The target is a DUF218 domain-containing protein from Microbacterium.

Target sequence: MILSSLVLSWLWAESVDARASRRWLGRAASMPCTDASSSTLRHAVVVLGYGNTGESANLVNRFRVRAGIRSLDPAADNLLVLCGGPVHSSTSEAVIMQRYARERLGYAGPTVLDTTSRSTRENIAHAIPLIEHADTIAIVSNAPHAEMGREILWHERPDLAAGLVRGAEHRLGEAPVLKILGALRATYAKRTALWRRSSRSITPGPRPPRP

Starting minibinder sequence: DDDDDDEDEEELALSVDSFFSYLFFRVMDFLDDDDDDPSVKFDVVFVAVHVSQFVIPISDNSGGSSLSEIRELVSFLHDFIDDFFESAAERRRR

Predicted structure:
Amino acid sequence: MILSSLVLSWLWAESVDARASRRWLGRAASMPCTDASSSTLRHAVVVLGYGNTGESANLVNRFRVRAGIRSLDPAADNLLVLCGGPVHSSTSEAVIMQRYARERLGYAGPTVLDTTSRSTRENIAHAIPLIEHADTIAIVSNAPHAEMGREILWHERPDLAAGLVRGAEHRLGEAPVLKILGALRATYAKRTALWRRSSRSITPGPRPPRP
Amino acid sequence: DDDDDDEDEEELALSVDSFFSYLFFRVMDFLDDDDDDPSVKFDVVFVAVHVSQFVIPISDNSGGSSLSEIRELVSFLHDFIDDFFESAAERRRR
């Protein structure tokens, strides 16, 4: 009975996680490449920050960095953007993740840090000038959190959001506890005003865009 | 007017979300230890999942609970979780 309850919770969470990883994608995610341009596509992967009270990557930081690296496109000109300021530690979350990527995973590709953001909205806002060049963008985190990040980009810069593609954070069976607890929290947040507040502009628009 | 109801719902949602965030952090931090006792890890996961499932129905406007009752419940759950993780840490050291 107890084991059945956890297994059912896990299967439900896998479904929630998979669906979240596919929400708020751009047109590029669903369209085959037509006649190619003469240049290599530019791909940006934005890894969202998670609180850390120390100097070493915690389990969630490590999960997100691994998912970010998996989200790189070997055929593209890649940029990895790591987000997060020193909210819970004197060392920024972005620096903690960069150290883990370099020192434990051996990743040496082009990387840029947002070392000042203190919220998901700021992660996206600070990433925007770093990813404006990109043809495709993957926003990576725990899947429900990444969904919120994509929703924010759609509200802030729909022209860039058209290039959103699915990140690689969802792998069946990976991090089941993170998925179960994450799905429960996201389900609650989506039923309340918190999701809308976090994913949409808090400041009433000073000037709406014109078509 | 609707403004008072929206503020109460937002305050409740914030309190409950803060509890989820705390629980998530404590669980992930506990599991990050290289401790190799799977029975303690199972107990931690079981408690965390079922406490979270207990809290979700509170979010419904039709439930009728007052903000003060829900604050007391959330405060109790924080204390329960603190005591639970202290006990789990003691079992791990054995």

All structures and outcomes described here come from computation, and none has been measured in an experiment.

## Variant 1: Phe46

The first swap in the binder is p.Phe46Ala, and predicted binding is essentially unchanged. Phe46, on the binder's second helix, rests against the target's Ile2 and Leu6, whereas alanine only grazes them. Losing a whole ring at no clear cost suggests that this hydrophobic contact contributes little. The starting design remains the template, meaning the best design so far, on which each new variant is built and against which it is judged.

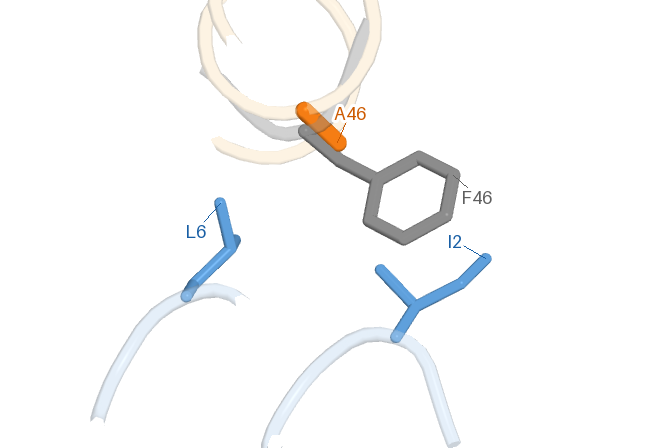
The p.Phe46Ala swap beside target Ile2 and Leu6, with the old side chain in gray, the new one in orange and target residues in blue. These views use one predicted model apiece and draw its polar contacts as dashes; the discussion ignores those that don't recur across predictions.

## Variant 2: Ser59

With p.Ser59Trp, the binder is less likely to bind, by the model. Ser59, farther along the second helix, lies against the target's Tyr188, and so does the tryptophan. The contacts alone therefore do not explain the loss, though the bulky indole may be awkward to fit where a small polar side chain sat. Serine stays.

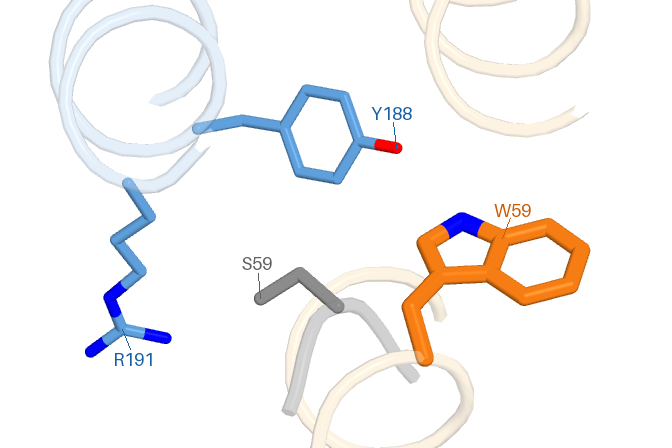
The p.Ser59Trp swap, with target Tyr188 and Arg191.

## Variant 3: Asp32

Swapping in p.Asp32Leu sharply reduces predicted binding. Asp32, on the first helix, forms a salt bridge with the target's Arg62 and a hydrogen bond to the backbone of target Leu59, against which it also sits. Leucine is similar in size but can make neither polar interaction, and the model no longer places the binder reliably. I infer that the carboxylate is an anchor, and the template keeps it.

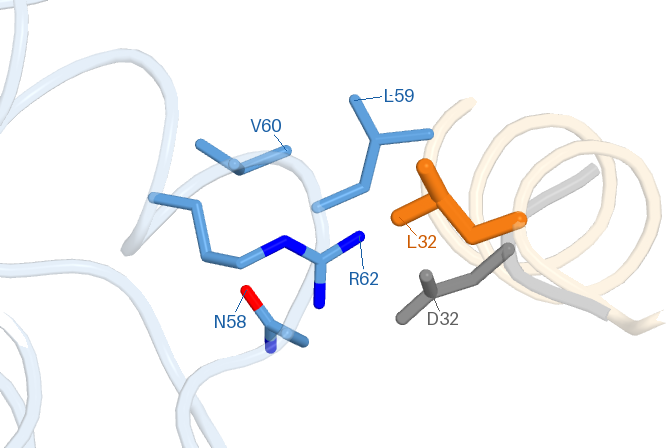
The p.Asp32Leu variant laid onto the template's pose, with target Asn58, Leu59, Val60 and Arg62.

## Variant 4: Phe42

Predicted binding holds about level with p.Phe42Leu. In the template, Phe42 of the second helix covers the target's Ile2 and Leu6. The leucine meets target Leu3 instead, while the binder's Val45 picks up Leu6. One set of greasy contacts seems to be traded for another of similar worth, and the swap is not carried forward.

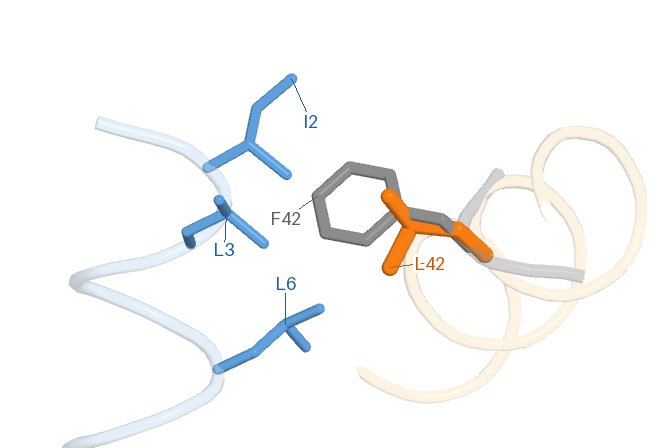
The p.Phe42Leu swap, with target Ile2, Leu3 and Leu6.

## Variant 5: Ala48

The p.Ala48Asn variant is much less likely to bind, by the model. Ala48, on the second helix, makes only glancing contact with the target's Leu181. With asparagine there is no trustworthy docked structure to inspect, so the cause is uncertain. A larger, polar amide may be unwelcome beside a leucine, and asparagine also favors helices much less than alanine does. Ala48 is retained.

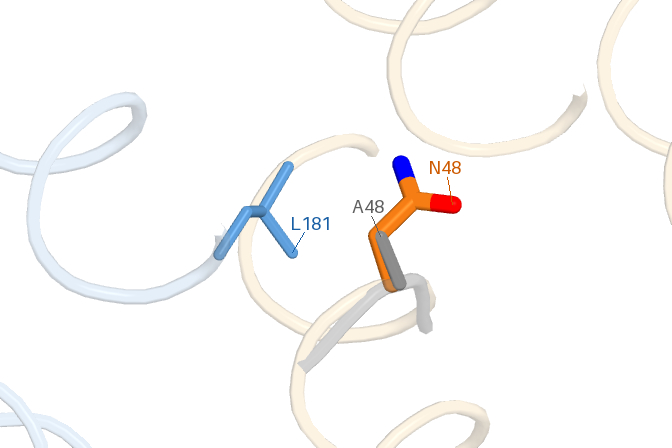
The p.Ala48Asn swap next to target Leu181.

## Variant 6: Phe24

Next comes p.Phe24Tyr, which makes no real difference to predicted binding. Phe24 projects from the first helix toward the target's Tyr50, Val60, Leu178 and Leu181. Tyrosine keeps these neighbors except Leu178, and its hydroxyl gains no hydrogen bond to the target. The site appears to tolerate the extra polar group without rewarding it, so the template is unaltered.

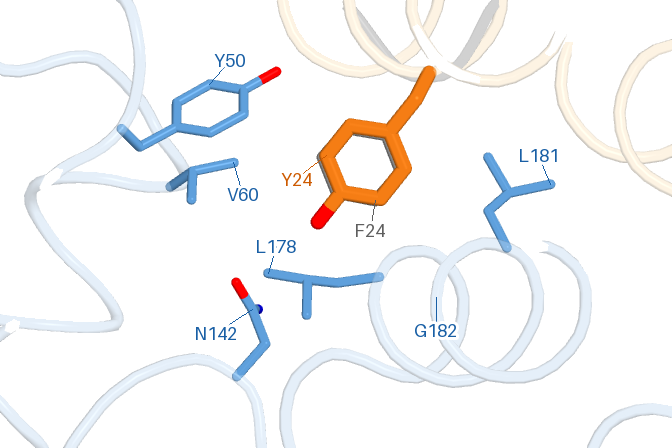
The p.Phe24Tyr swap among target Tyr50, Val60, Leu178 and Leu181.

## Variant 7: Val45

Predicted binding falls steeply with p.Val45Leu. Val45, on the second helix, sits against the target's Val177, and with leucine in its place the model cannot settle on a binding mode. Both residues are hydrophobic, so shape is the likelier problem: leucine reaches farther from the backbone and may hold the helix off the target. Valine stays.

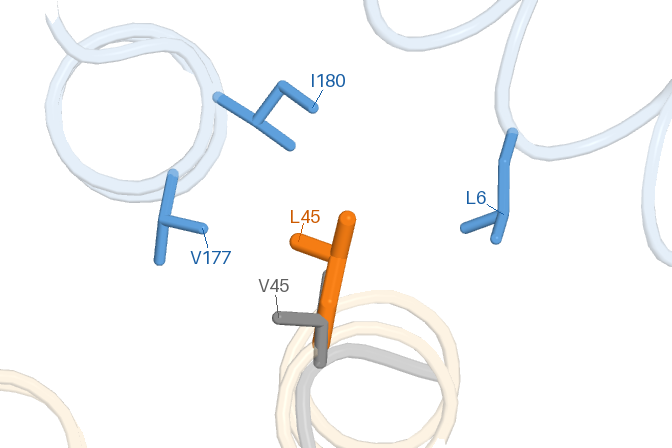
The p.Val45Leu swap, with target Leu6, Val177 and Ile180.

## Variant 8: Ser52

With p.Ser52Met, predicted binding is greatly improved. Ser52, on the second helix, touches only the target's Leu184. Methionine keeps that contact and extends to target Arg185, whose side chain has a long aliphatic stem. Elsewhere, the binder's Ile56 gains the target's Tyr188, while binder Phe24 loses target Val60 and Leu178.

The likely explanation is that a flexible, nonpolar chain fills space that serine left empty, and that this outweighs the lost contacts. This variant becomes the template.

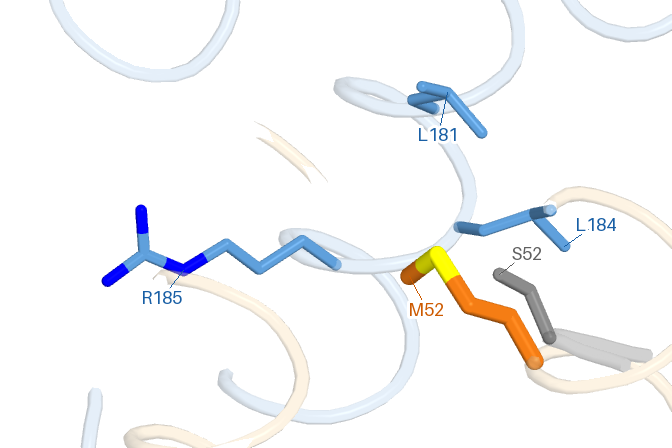
The p.Ser52Met swap, with target Leu181, Leu184 and Arg185.

## Variant 9: Met52

At the same position, p.Met52Trp leaves the binder far less likely to bind, by the model. Methionine lies along the target's Leu184 and Arg185, but the tryptophan variant has no dependable placement on the target. Taken with serine, this suggests a space of limited size, which a slender chain can follow and a broad, rigid ring cannot. Met52 is kept.

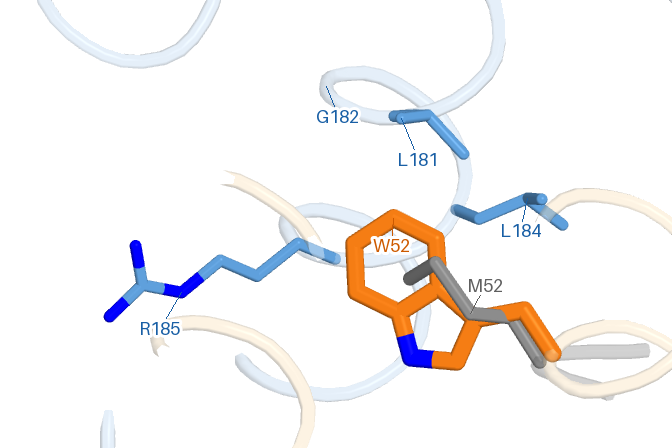
The p.Met52Trp swap, with target Leu181, Gly182, Leu184 and Arg185.

## Variant 10: Phe24

Back on the first helix, p.Phe24Met improves predicted binding. In the present template, Phe24 contacts the target's Tyr50 and Leu181. Methionine gives up Tyr50, keeps Leu181 and adds Gly182 and Arg185, on the same stretch of target helix that binder Met52 meets.

Glycine has no side chain, so it leaves a hollow that a flexible chain may enter more easily than a ring. That would fit the neutral result with tyrosine, although tyrosine was tried before Met52 was present. The template now carries both methionines.

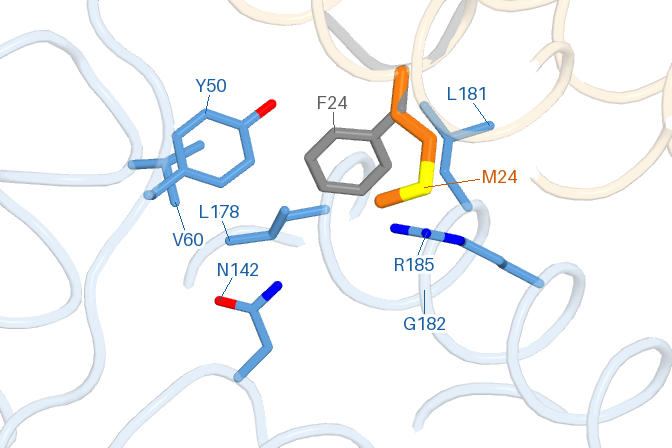
The p.Phe24Met swap, with target Tyr50, Leu181, Gly182 and Arg185.

## Variant 11: Glu9

The swap p.Glu9Met leaves predicted binding about where it was. Position 9 belongs to the first helix, and neither glutamate nor methionine makes lasting contact with the target from there. A hydrophobic side chain presumably offers little when it has no surface to cover. The template keeps Glu9.

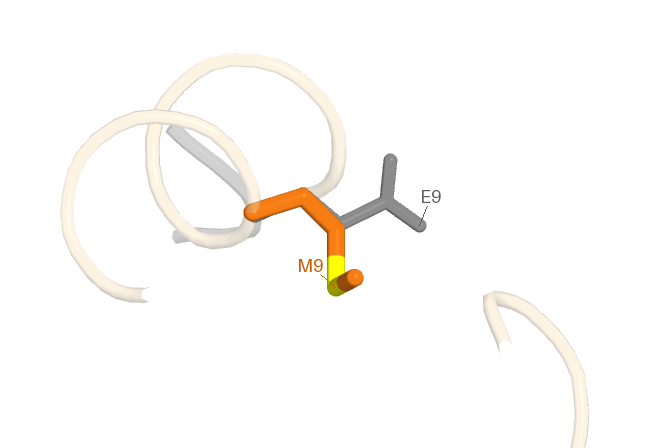
The p.Glu9Met swap, with no target residue close enough to be drawn.

## Variant 12: Tyr22

With p.Tyr22Met, the binder is about as likely to bind as the template, by the model. Tyr22 is close in sequence to the binder's interface residues Phe20 and Met24, but the turn of the helix points it another way. Neither it nor its replacement steadily engages the target, which probably explains the indifference. The swap is set aside.

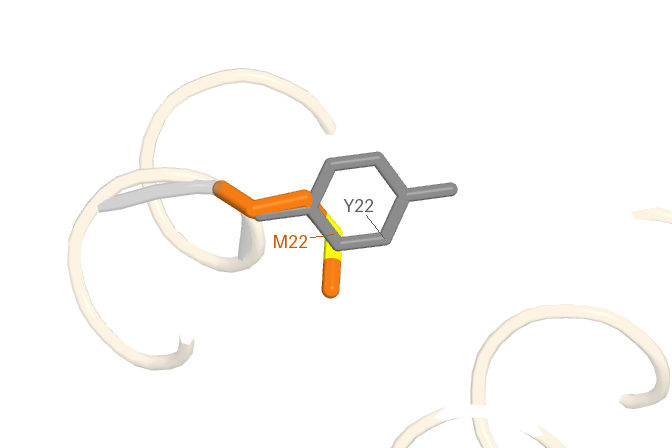
The p.Tyr22Met swap, with no target residue near enough to show.

## Variant 13: Phe42

There is no appreciable change in predicted binding with p.Phe42Tyr. The phenylalanine contacts the target's Ile2 and Leu6, while tyrosine holds only Leu6. Since leucine was also neutral at position 42, this part of the interface seems to accept various large, mostly nonpolar side chains without needing a particular fit. Phe42 remains.

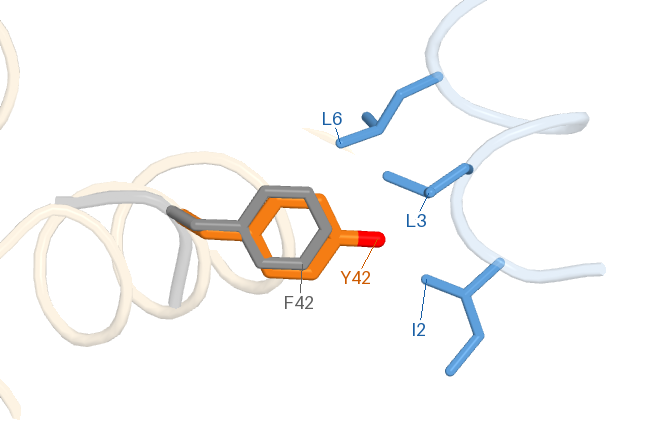
The p.Phe42Tyr swap, with target Ile2, Leu3 and Leu6.

## Variant 14: Phe46

Introducing p.Phe46Ile leaves predicted binding much the same. Isoleucine meets the target's Ile2 and Leu6 as phenylalanine does. Nearby, the binder's Phe42 loses Ile2, and binder His50 loses its hydrogen bond to target Ser5. Together with the alanine result, this suggests that the contacts at the start of the target chain are individually dispensable. The template does not change.

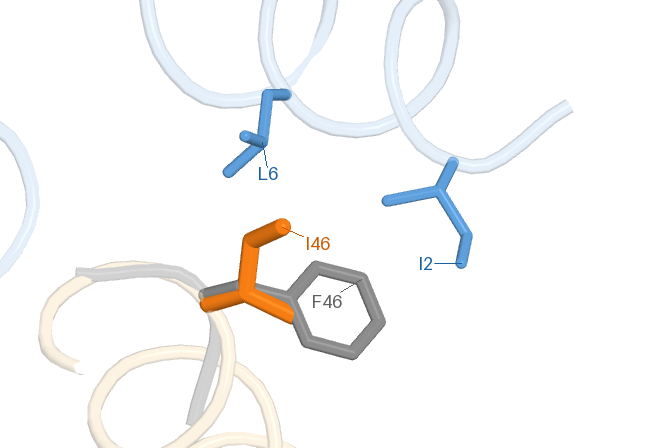
The p.Phe46Ile swap beside target Ile2 and Leu6.

## Variant 15: Glu10

For p.Glu10Gln, predicted binding is effectively unchanged. Glu10, early in the first helix, forms a salt bridge with the target's Arg197. Glutamine has nearly the same shape but no charge, and it merely brushes the arginine. The bridge thus appears to be worth little, perhaps because it lies at the end of the interface, where water competes for both charges. Glu10 stays.

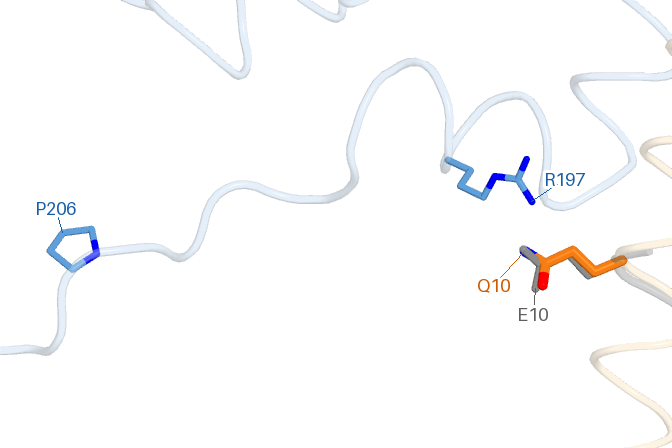
The p.Glu10Gln swap, with target Arg197 and Pro206.

## Variant 16: Leu31

The model rates p.Leu31Arg as much less likely to bind. Leu31, on the first helix, leans on the target's Val177, and arginine still reaches that residue, so no lost contact accounts for the drop. More plausibly, the cost comes from bringing a charged guanidinium group against a hydrophobic surface with no acidic partner on the target. Leucine is retained.

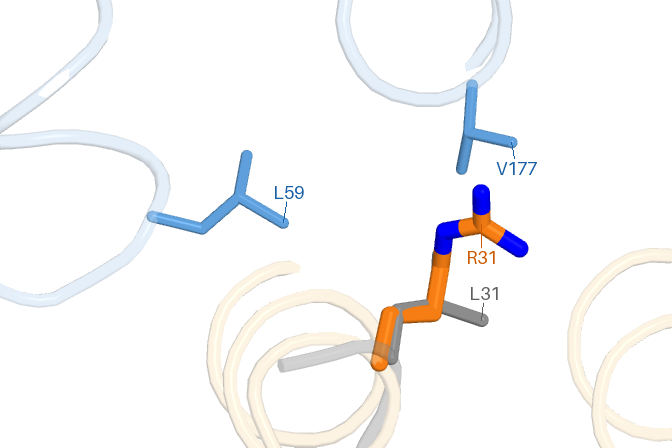
The p.Leu31Arg swap, with target Leu59 and Val177.

## Variant 17: Asp32

Predicted binding is about the same with p.Asp32Glu. Like aspartate, glutamate sits against the target's Leu59, hydrogen-bonds to its backbone and pairs with target Arg62. It also touches target Asn58, to no evident benefit. Set beside the large predicted loss with leucine, this suggests that the carboxylate matters more than the exact length of the chain carrying it. The template keeps aspartate.

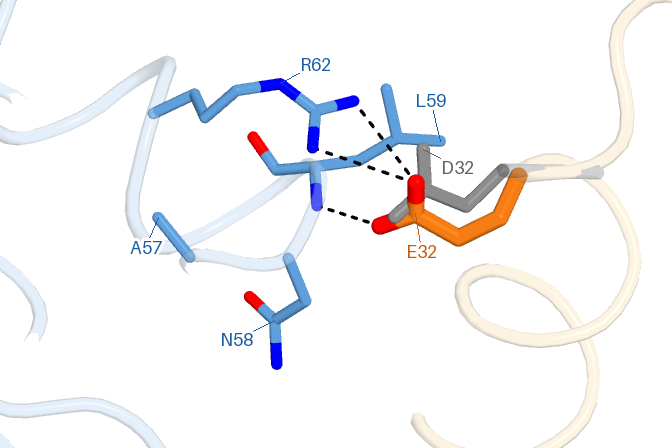
The p.Asp32Glu swap, with target Asn58, Leu59 and Arg62.

## Variant 18: Leu14

The p.Leu14Ile swap has no clear effect on predicted binding. Leu14, on the first helix, rests on the target's Leu194, which isoleucine, branching closer to the backbone, scarcely reaches. The binder's Ala13 and Asp17 also contact Leu194, which may be why loosening this contact costs so little. The swap is not adopted.

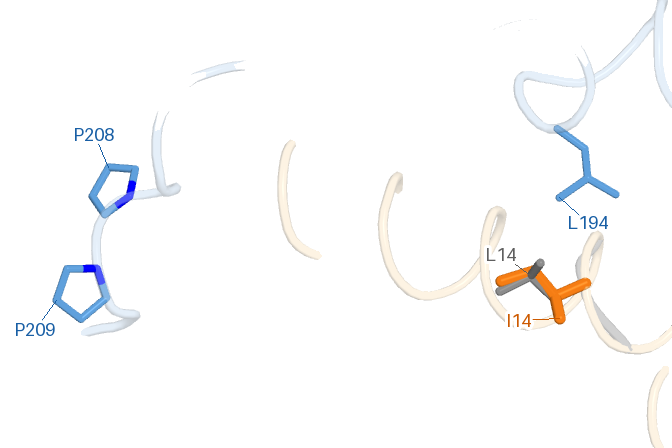
The p.Leu14Ile swap, with target Leu194, Pro208 and Pro209.

## The resulting design

The best design overall is variant 10, which carries p.Phe24Met/p.Ser52Met relative to the start. Its predicted binding is greatly improved over the starting design, and the model is confident of its interface.

Final sequence: DDDDDDEDEEELALSVDSFFSYLMFRVMDFLDDDDDDPSVKFDVVFVAVHVMQFVIPISDNSGGSSLSEIRELVSFLHDFIDDFFESAAERRRR

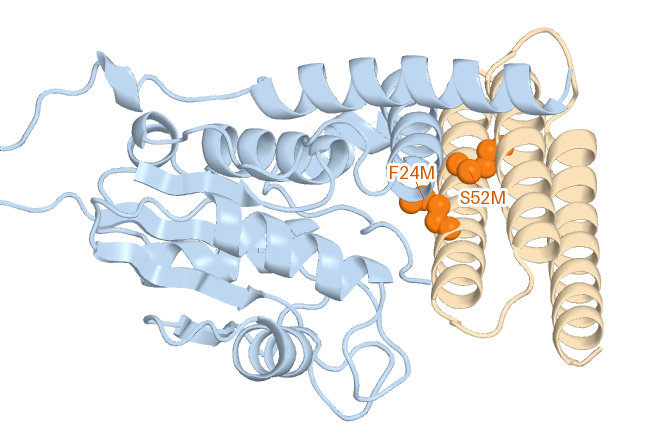
The whole final complex, with the target in pale blue, the binder in pale orange and the side chains that differ from the start as orange spheres.

## What this target wants

The predictions favor a binder whose first and second helices converge on the target helix running from Val177 to Tyr188. Flexible, nonpolar side chains do best at binder positions 24 and 52, where both methionines contact the target's Leu181 and Arg185, with Met24 also reaching Gly182 and Met52 reaching Leu184. Position 52 gives the larger predicted gain, but tryptophan there is strongly disfavored.

Around this core, the model prefers close-fitting hydrophobic residues: binder Leu31 and Val45 against the target's Val177, and the small Ala48 near target Leu181. Position 32 appears to need a carboxylate, from either aspartate or glutamate, to engage the target's Arg62 and the backbone of Leu59. The modelled interface also includes binder Phe20 against target Arg185 and Tyr188, binder Met28 against target Leu59, Val60 and Leu178, and salt bridges from binder Asp17 and Asp60 to target Arg185 and Arg191, respectively. No variant tests the importance of these.

Binder positions 10, 14, 42 and 46 tolerate the swaps tried without any predicted gain, as do positions 9 and 22, which have no steady partner on the target. What the predictions advise against is positive charge at 31, loss of the acid at 32, a longer side chain at 45, a larger polar one at 48, and a bulky indole at 52 or 59.